Mutations in a minibinder against a CBS domain protein

A loop phenylalanine is the only aromatic residue in this site on a CBS domain-containing protein from Pseudomonadota. The site also includes a valine-rich strand and a helix that mixes hydrophobic and polar side chains.

Target sequence: MLRSMLVKDYMIGDQLAFTPATNLLKAVHKLLEHRLSGAPVVDENARLIGFLSEKDCLKAALDASYFRSEEGLVRDFMSTDVVAVSTDATLIDAIQIFVSSSFSRLPVVEGARLVGQISRHDILKGLERLR

Starting minibinder, 85 residues: MKYLVLEVDYDIAPTIFKVAHKISKELKEGMIIVALPSEDINGVAFLIQVKNPEKFKKLVIEELKKQGYEELIPKIKFSFYEEPN

Predicted structure:
């Protein structure tokens, strides 16, 4: 039964995303405004190319205390070792990632294109429906 | 874009993911996409977008051996894929 439940059916399609050219300080403001620990980074074709986390921002702030941070861009501080799930992945696939890592949400891609996100909360709601 | 593709049965998927993710974090590179396998198997595909997929494959194999998982290596279907620009 879980193998028939797909990520695309439980994902959230609307989410904050940055471009590599986004000013870092503006990105920090957006993360705080939306109360997010991070957000994906996409290119001009909405392809997922990175992820900017609160940790990345804190590292950048530490660097900025030695150098000016107003010129920093998302691409200068983003992580490129990103984990994502395909729209065709099952909830089982997502669960395995969440239990074997500290991720609370994952970017969802169709091919390489960012199309949404899925959280531990989304998974738990799906599991509750199986009762 | 260049990809290393690992296709594995569900029973070893968590182990293979943890190894690939460890290498990705150590390199600070490599997007791992969890996807449907290309063959009709009871498992998962890990598509790893990285500049040098052949090097990444070598690192995965070396790490599996280092952690005592050498017997899992034959259970992984390795392939390479390059997306046209």

All structures and binding outcomes here are computational estimates, and none has been measured. Each mutant is made from, and compared with, the best design so far, called the parent sequence. The first parent is the starting minibinder, which cannot be placed reliably on the target.

Problem: How does p.Phe17Ser, in the binder's first helix, fare?

Solution: It is disfavored by the calculation. A large aromatic side chain becomes a small polar one, but neither design has a reliable pose, so contacts cannot explain the result.

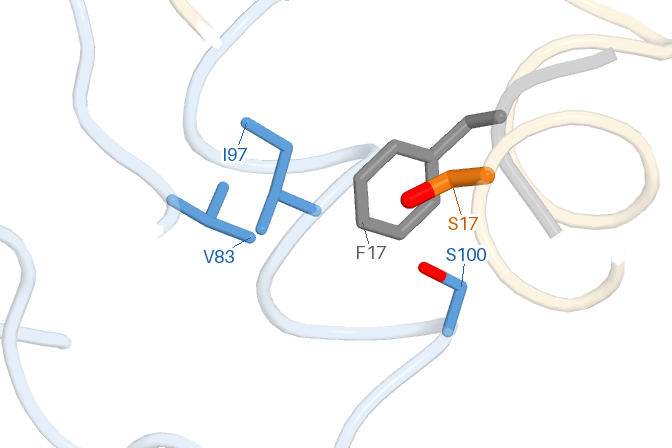
The p.Phe17Ser mutation, with the old side chain gray, the new one orange, and target Val83, Ile97 and Ser100 blue. Here and below, any dashes link polar atoms that lie close in one sampled model; some don't hold up in repeat predictions, and the text doesn't count them.

Problem: What follows from p.Phe17Tyr/p.Lys18Gln in the same helix?

Solution: The calculation disfavors the pair. It adds a ring hydroxyl and removes a positive charge. The pose remains uncertain, and the two effects cannot be separated.

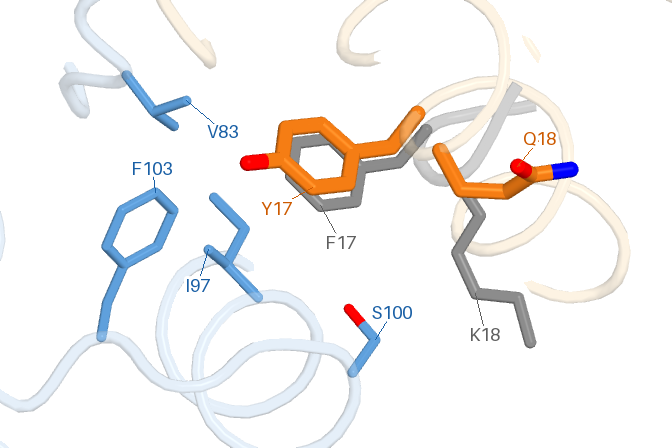
The p.Phe17Tyr/p.Lys18Gln mutations with target Val83, Ile97, Ser100 and Phe103.

Problem: What is the effect of p.Ile41Pro/p.Val44Met, in a binder loop and the third strand?

Solution: This mutant is favored and becomes the parent sequence. A defined pose appears, with binder Met44 lying against target Asp93, Gln96 and Ile97, and binder Pro41 grazing target Arg3. Methionine's longer reach may help, and proline may stiffen the loop, but neither can take the credit alone.

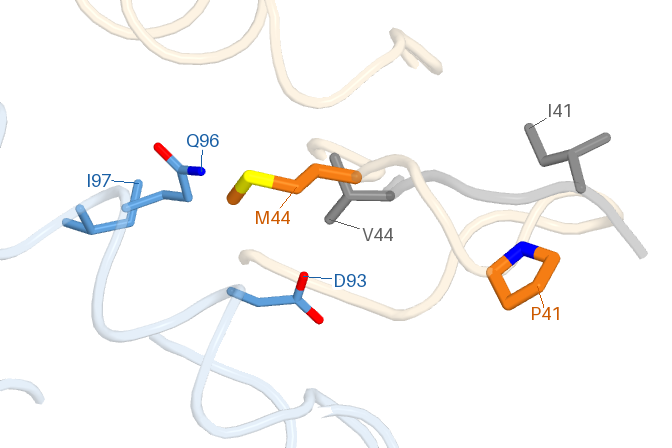
The p.Ile41Pro/p.Val44Met mutations with target Asp93, Gln96 and Ile97.

Problem: What does the helix mutation p.Lys18Gln do by itself?

Solution: The outcome is essentially unchanged, so the parent stays. Binder Lys18 rests against target Ser100, whereas glutamine hydrogen-bonds to that residue's backbone. Binder Met44 also loses its packing with target Ile97, and the gain and losses may balance.

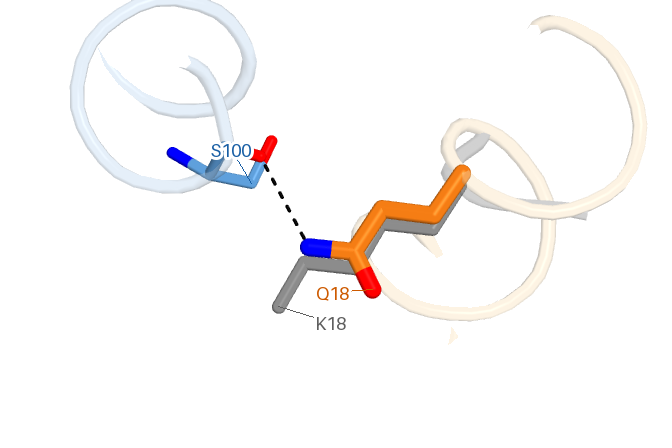
The p.Lys18Gln mutation with target Ser100.

Problem: How does p.Gly30Glu/p.Val34Ala, in a binder loop and the second strand, compare with the parent?

Solution: It is strongly disfavored, and no reliable pose remains. In the parent, binder Gly30 bonds backbone to backbone with target Val82. Binder Val34 does so with target Ala84 and Ser86 while packing against Val85, Asp93 and Ile97. Losing glycine's flexibility, valine's bulk or both could undo this pairing.

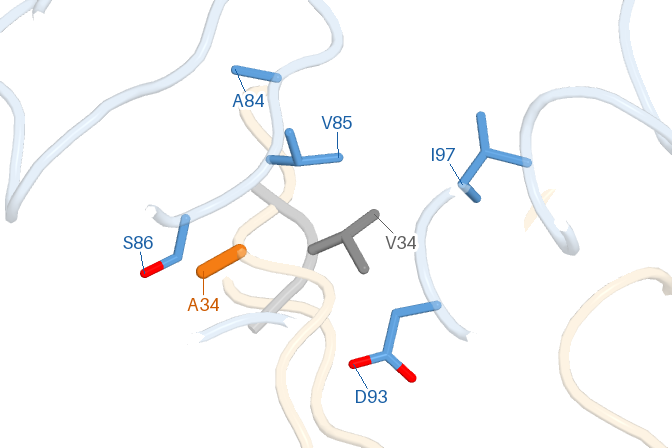
The p.Val34Ala mutation, laid onto the parent's pose, with target Ala84, Val85, Ser86, Asp93 and Ile97.

Problem: What happens when p.Phe17Trp enlarges the ring on the binder's first helix?

Solution: The calculation disfavors it. Binder Phe17 sits against the hydrophobic target residues Val83 and Ile97. With tryptophan the binder takes a different pose, and the ring meets target Thr19, Pro20, Asp43 and Glu44. The larger ring may fit the original patch poorly.

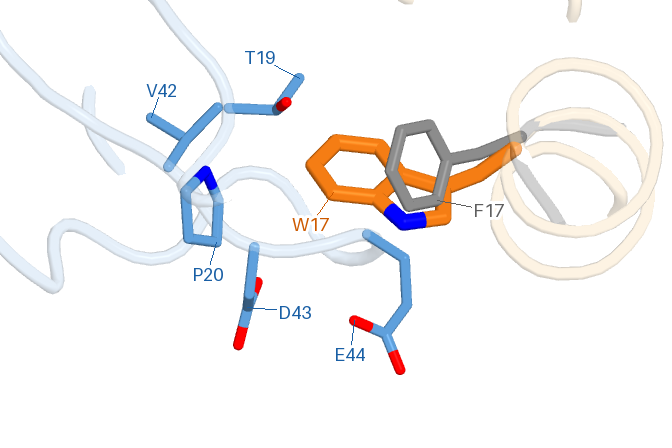
The p.Phe17Trp mutation, with the parent laid onto the new pose, near target Thr19, Pro20, Asp43 and Glu44.

Problem: What comes of p.Leu36Tyr/p.Phe46Met, in the binder's second and third strands?

Solution: The pair is heavily disfavored. In the parent, binder Leu36 brushes target Asp88, Thr90 and Asp93, and binder Phe46 presses against target Ile97. The mutant cannot be placed with confidence. Crowding by tyrosine and loss of the phenyl ring are both possible causes.

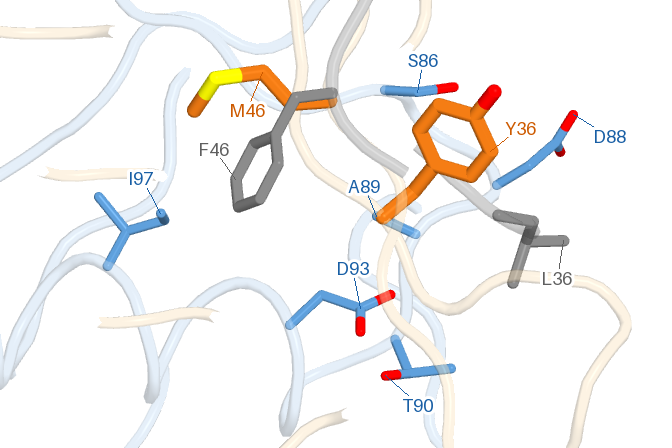
The p.Leu36Tyr/p.Phe46Met mutations, laid onto the parent's pose, with target Asp88, Thr90, Asp93 and Ile97.

Problem: How does the design respond to p.Tyr10Val/p.Glu29His, in its first helix and a loop?

Solution: The calculation has no clear preference, and the parent is kept. Binder Tyr10 packs against target Ile92 and Gln96 and hydrogen-bonds to Asp93, while valine only grazes Gln96. Either residue at binder position 29 just reaches target Thr80 and Asp81, and binder Met44 loses its packing with target Ile97. The contacts do not explain why these losses are tolerated.

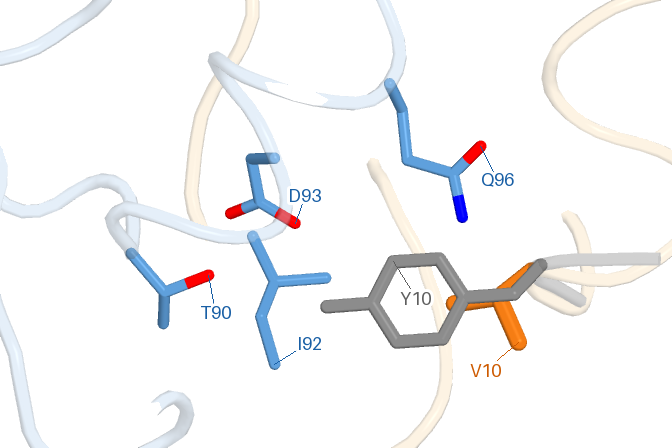
The p.Tyr10Val mutation with target Thr90, Ile92, Asp93 and Gln96.

Problem: What does p.Leu47His do in the binder's third strand?

Solution: It is strongly favored by the calculation and joins Pro41 and Met44 in the parent sequence. Neither leucine nor the more polar histidine keeps a steady contact with the target, so contacts give no explanation. An indirect effect on the binder's sheet is one possibility.

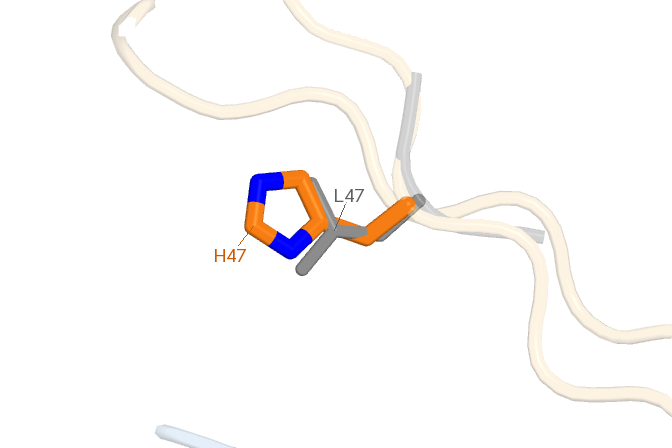
The p.Leu47His mutation, with no target residue near enough to draw.

Problem: How does the third-strand mutation p.Phe46Met fare alone?

Solution: This mutant is disfavored. Binder Phe46 touches target Ile97 lightly in the current parent, while methionine makes no lasting target contact. The backbone bond between binder Gly30 and target Val82 also disappears. A rigid ring may support the interface better than a flexible chain.

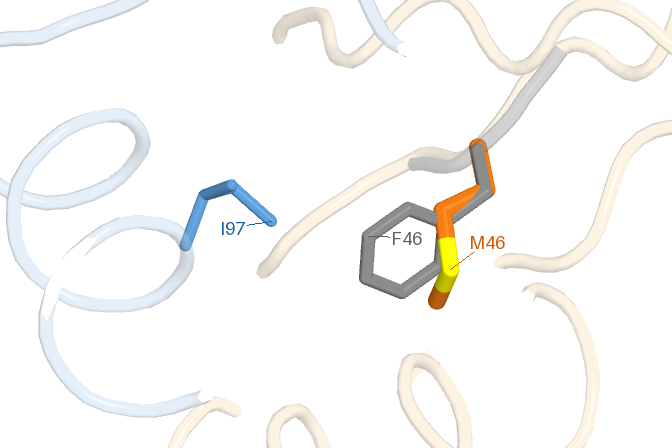
The p.Phe46Met mutation with target Ile97.

Problem: What follows from p.Val34Trp in the binder's second strand?

Solution: The calculation disfavors the change. Binder Val34 pairs with the backbone of target Ala84 and Ser86 and nestles against Val85, Asp93 and Ile97. Tryptophan instead lies against target Ala84, Val109 and Ala112. Nearby backbone bonds rearrange, with binder Met31 and Ile33 engaging target Val82 as binder Gly30 lets go. The ring is probably too large for valine's place.

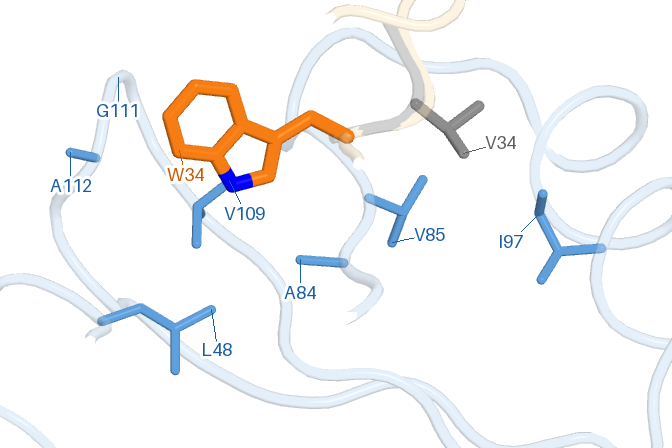
The p.Val34Trp mutation with target Ala84, Val85, Ile97, Val109 and Ala112.

Problem: What is the result of p.Phe46Val in the third strand?

Solution: Valine is disfavored. It generally suits strands, but here it loses phenylalanine's light contact with target Ile97, and binder Val34 stops packing against target Val85. Gains elsewhere, including a hydrogen bond from binder Tyr10 to target Thr90, apparently do not compensate.

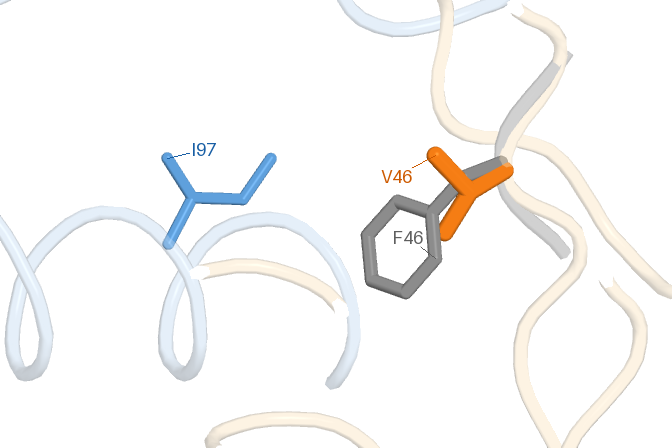
The p.Phe46Val mutation with target Ile97.

Problem: How does p.Ile33Pro, in the second strand, affect the design?

Solution: It is disfavored by a wide margin. Binder Ile33 lies against target Ser86 and Val109, whereas proline meets target Val83 and makes a backbone bond with Ala84. Binder Lys28 and Gly30 lose their bonds to target Thr80 and Val82, respectively. Proline restricts the backbone and lacks an amide hydrogen, which likely disturbs the pairing along this edge.

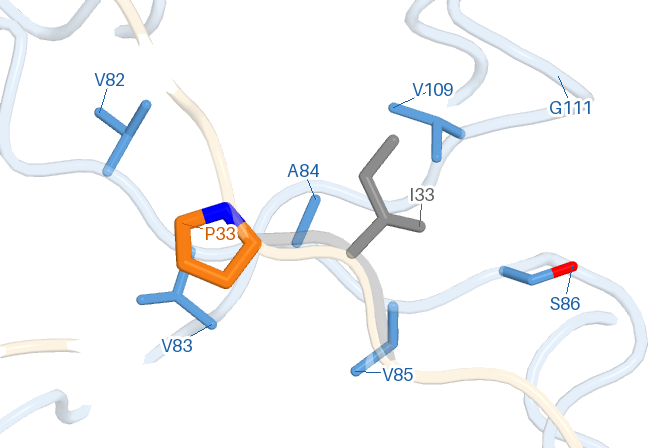
The p.Ile33Pro mutation with target Val82, Val83, Ala84, Ser86 and Val109.

Problem: What does p.Lys28Gln/p.Met31Lys do in the loop before that strand?

Solution: The result is about even, and neither mutation is kept. Binder position 28 loses its backbone bond to target Thr80. Binder position 31 trades packing against target Leu48 and Val82 for backbone bonds with Thr80 and Val82. Neighboring bonds also change partners, so one arrangement may simply replace a comparable one.

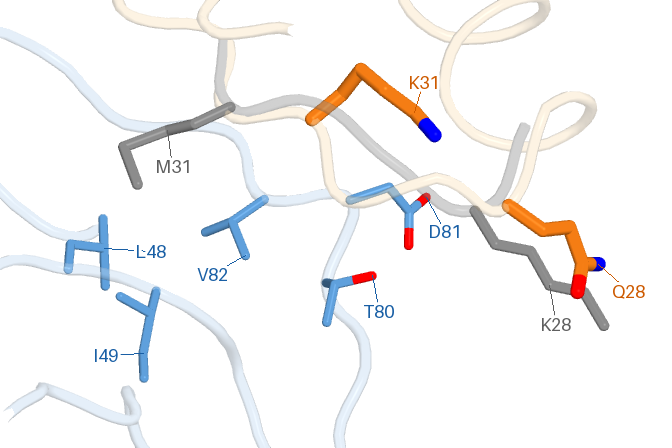
The p.Lys28Gln/p.Met31Lys mutations with target Leu48, Thr80, Asp81 and Val82.

Problem: What happens when p.Phe46Tyr adds a hydroxyl to the third-strand ring?

Solution: The mutant is disfavored by the calculation. Both rings only skim target Ile97, so the contacts do not distinguish them. The hydroxyl may be poorly accommodated in nonpolar surroundings.

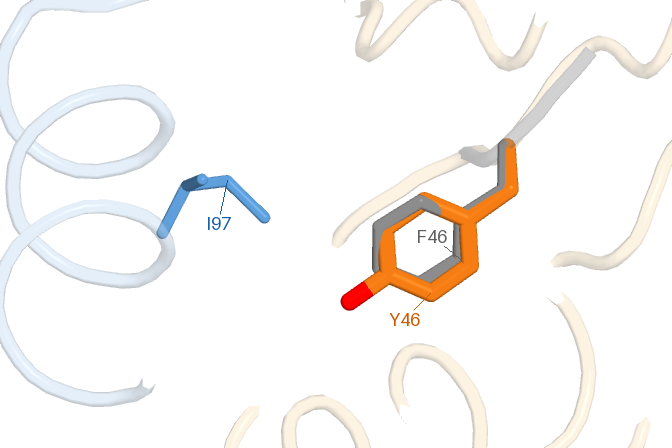
The p.Phe46Tyr mutation with target Ile97.

Problem: How does p.Ser24Arg, in the binder's first helix, compare with the parent?

Solution: Arginine is disfavored. Serine scarcely reaches target Asp81, while arginine packs against it and hydrogen-bonds to its backbone. The pose shifts, however. Binder Ala13 and Pro14 gain contact with target Gln96, but binder His21 leaves target Val83, and bonds from the binder loop to target Thr80 and Val82 are lost. Fitting the long side chain seems to cost more than it gains.

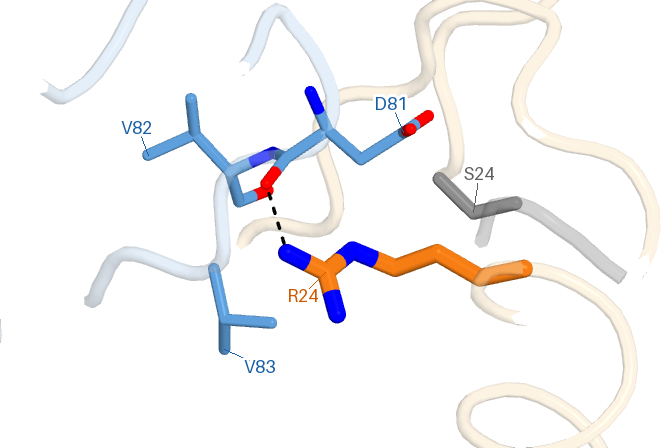
The p.Ser24Arg mutation with target Asp81, Val82 and Val83.

Problem: What comes of p.Ala35Gly in the second strand?

Solution: It makes little difference, and the parent stands. Binder Ala35 brushes target Ser86, Ala89 and Asp93, while glycine forms a backbone bond with Ala89. The bond between binder Gly30 and target Val82 is lost and nearby packing is reshuffled, suggesting an even trade.

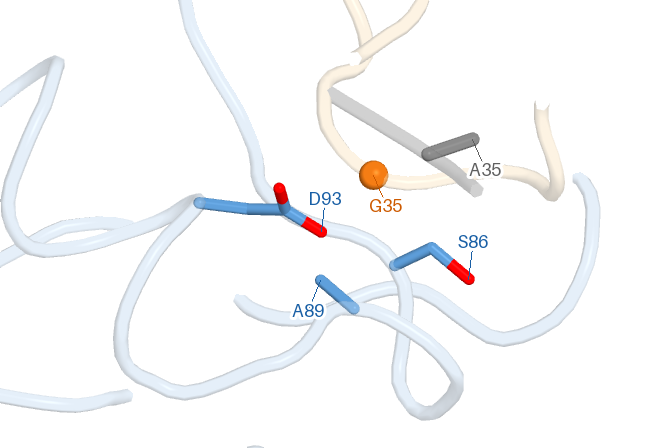
The p.Ala35Gly mutation with target Ser86, Ala89 and Asp93.

Problem: What is the effect of p.Met44Asn in the third strand?

Solution: The calculation strongly disfavors it. Binder Met44 packs against target Asp93 and Gln96, which the shorter, polar asparagine hardly reaches. The binder loop also rearranges its bonds along target Thr80 to Val82. Although Asp93 and Gln96 are polar, their carbon atoms may be better served by a long nonpolar partner.

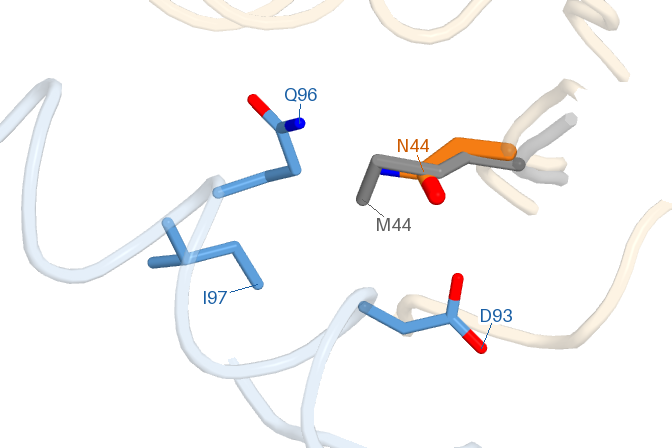
The p.Met44Asn mutation with target Asp93, Gln96 and Ile97.

Problem: How does p.Met31Ile fare in the loop before the second strand?

Solution: It is favored and becomes the parent sequence. Binder Met31 packs against target Leu48 and Val82, whereas isoleucine bonds backbone to backbone with Val82. Binder Ile33 gains backbone bonds with target Val82 and Ala84, while binder Gly30 and Ile32 release Val82 and binder Lys28 releases target Thr80. Branched isoleucine may steady an extended backbone. Similar pairing appears with p.Val34Trp and p.Lys28Gln/p.Met31Lys, so the change of partners alone does not explain the gain.

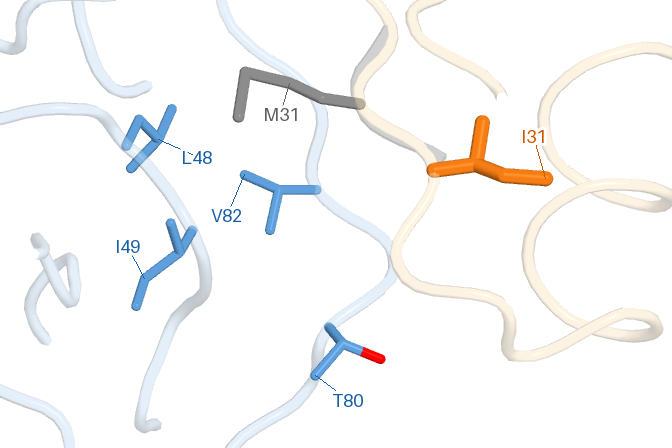
The p.Met31Ile mutation with target Leu48, Ile49, Thr80 and Val82.

The best design overall carries p.Met31Ile/p.Ile41Pro/p.Val44Met/p.Leu47His. It is strongly favored over the start, and its interface is predicted with confidence.

Final sequence: MKYLVLEVDYDIAPTIFKVAHKISKELKEGIIIVALPSEDPNGMAFHIQVKNPEKFKKLVIEELKKQGYEELIPKIKFSFYEEPN

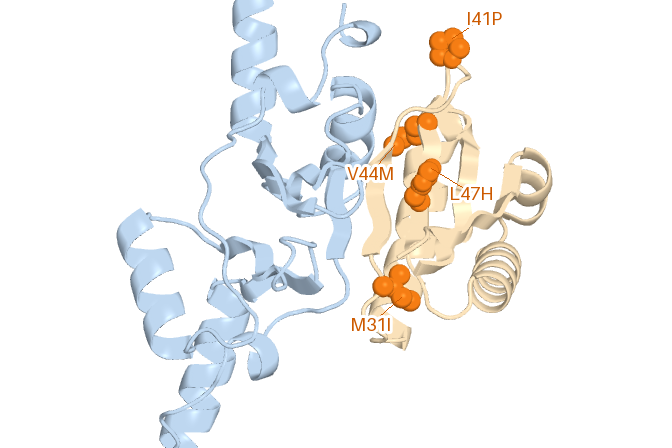
The whole final complex, with the target pale blue, the binder pale orange and side chains that differ from the start as orange spheres.

The predictions favor a binder that pairs its backbone with the target strand. Binder Ile31, Ile33 and Ala35 supply hydrogen bonds along target Val82, Ala84 and Ser86, with binder Val34 and Leu36 packing alongside. Isoleucine is preferred to methionine at binder position 31, and compact valine to tryptophan at 34. Proline at 33 is best avoided, as are the pairs p.Gly30Glu/p.Val34Ala and p.Leu36Tyr/p.Phe46Met.

Beside that strand, the predictions favor nonpolar side chains of a particular size and shape. Binder Phe17 covers target Val83 and Ile97, and is preferred to serine or tryptophan. Binder Phe46 also meets target Ile97, and is preferred to methionine, valine or tyrosine. Against target Asp93 and Gln96, binder position 44 does far better with long methionine than with short, polar asparagine. Histidine is strongly preferred to leucine at binder position 47, despite making no steady target contact.

Around this core, binder Tyr10 meets the target helix and binder Lys18 meets target Ser100, and both appear to tolerate the replacements tried. Binder His21 lies against target Val83 and the site's lone aromatic residue, Phe103. The predictions favor keeping this binder helix in place, with small serine rather than arginine at position 24.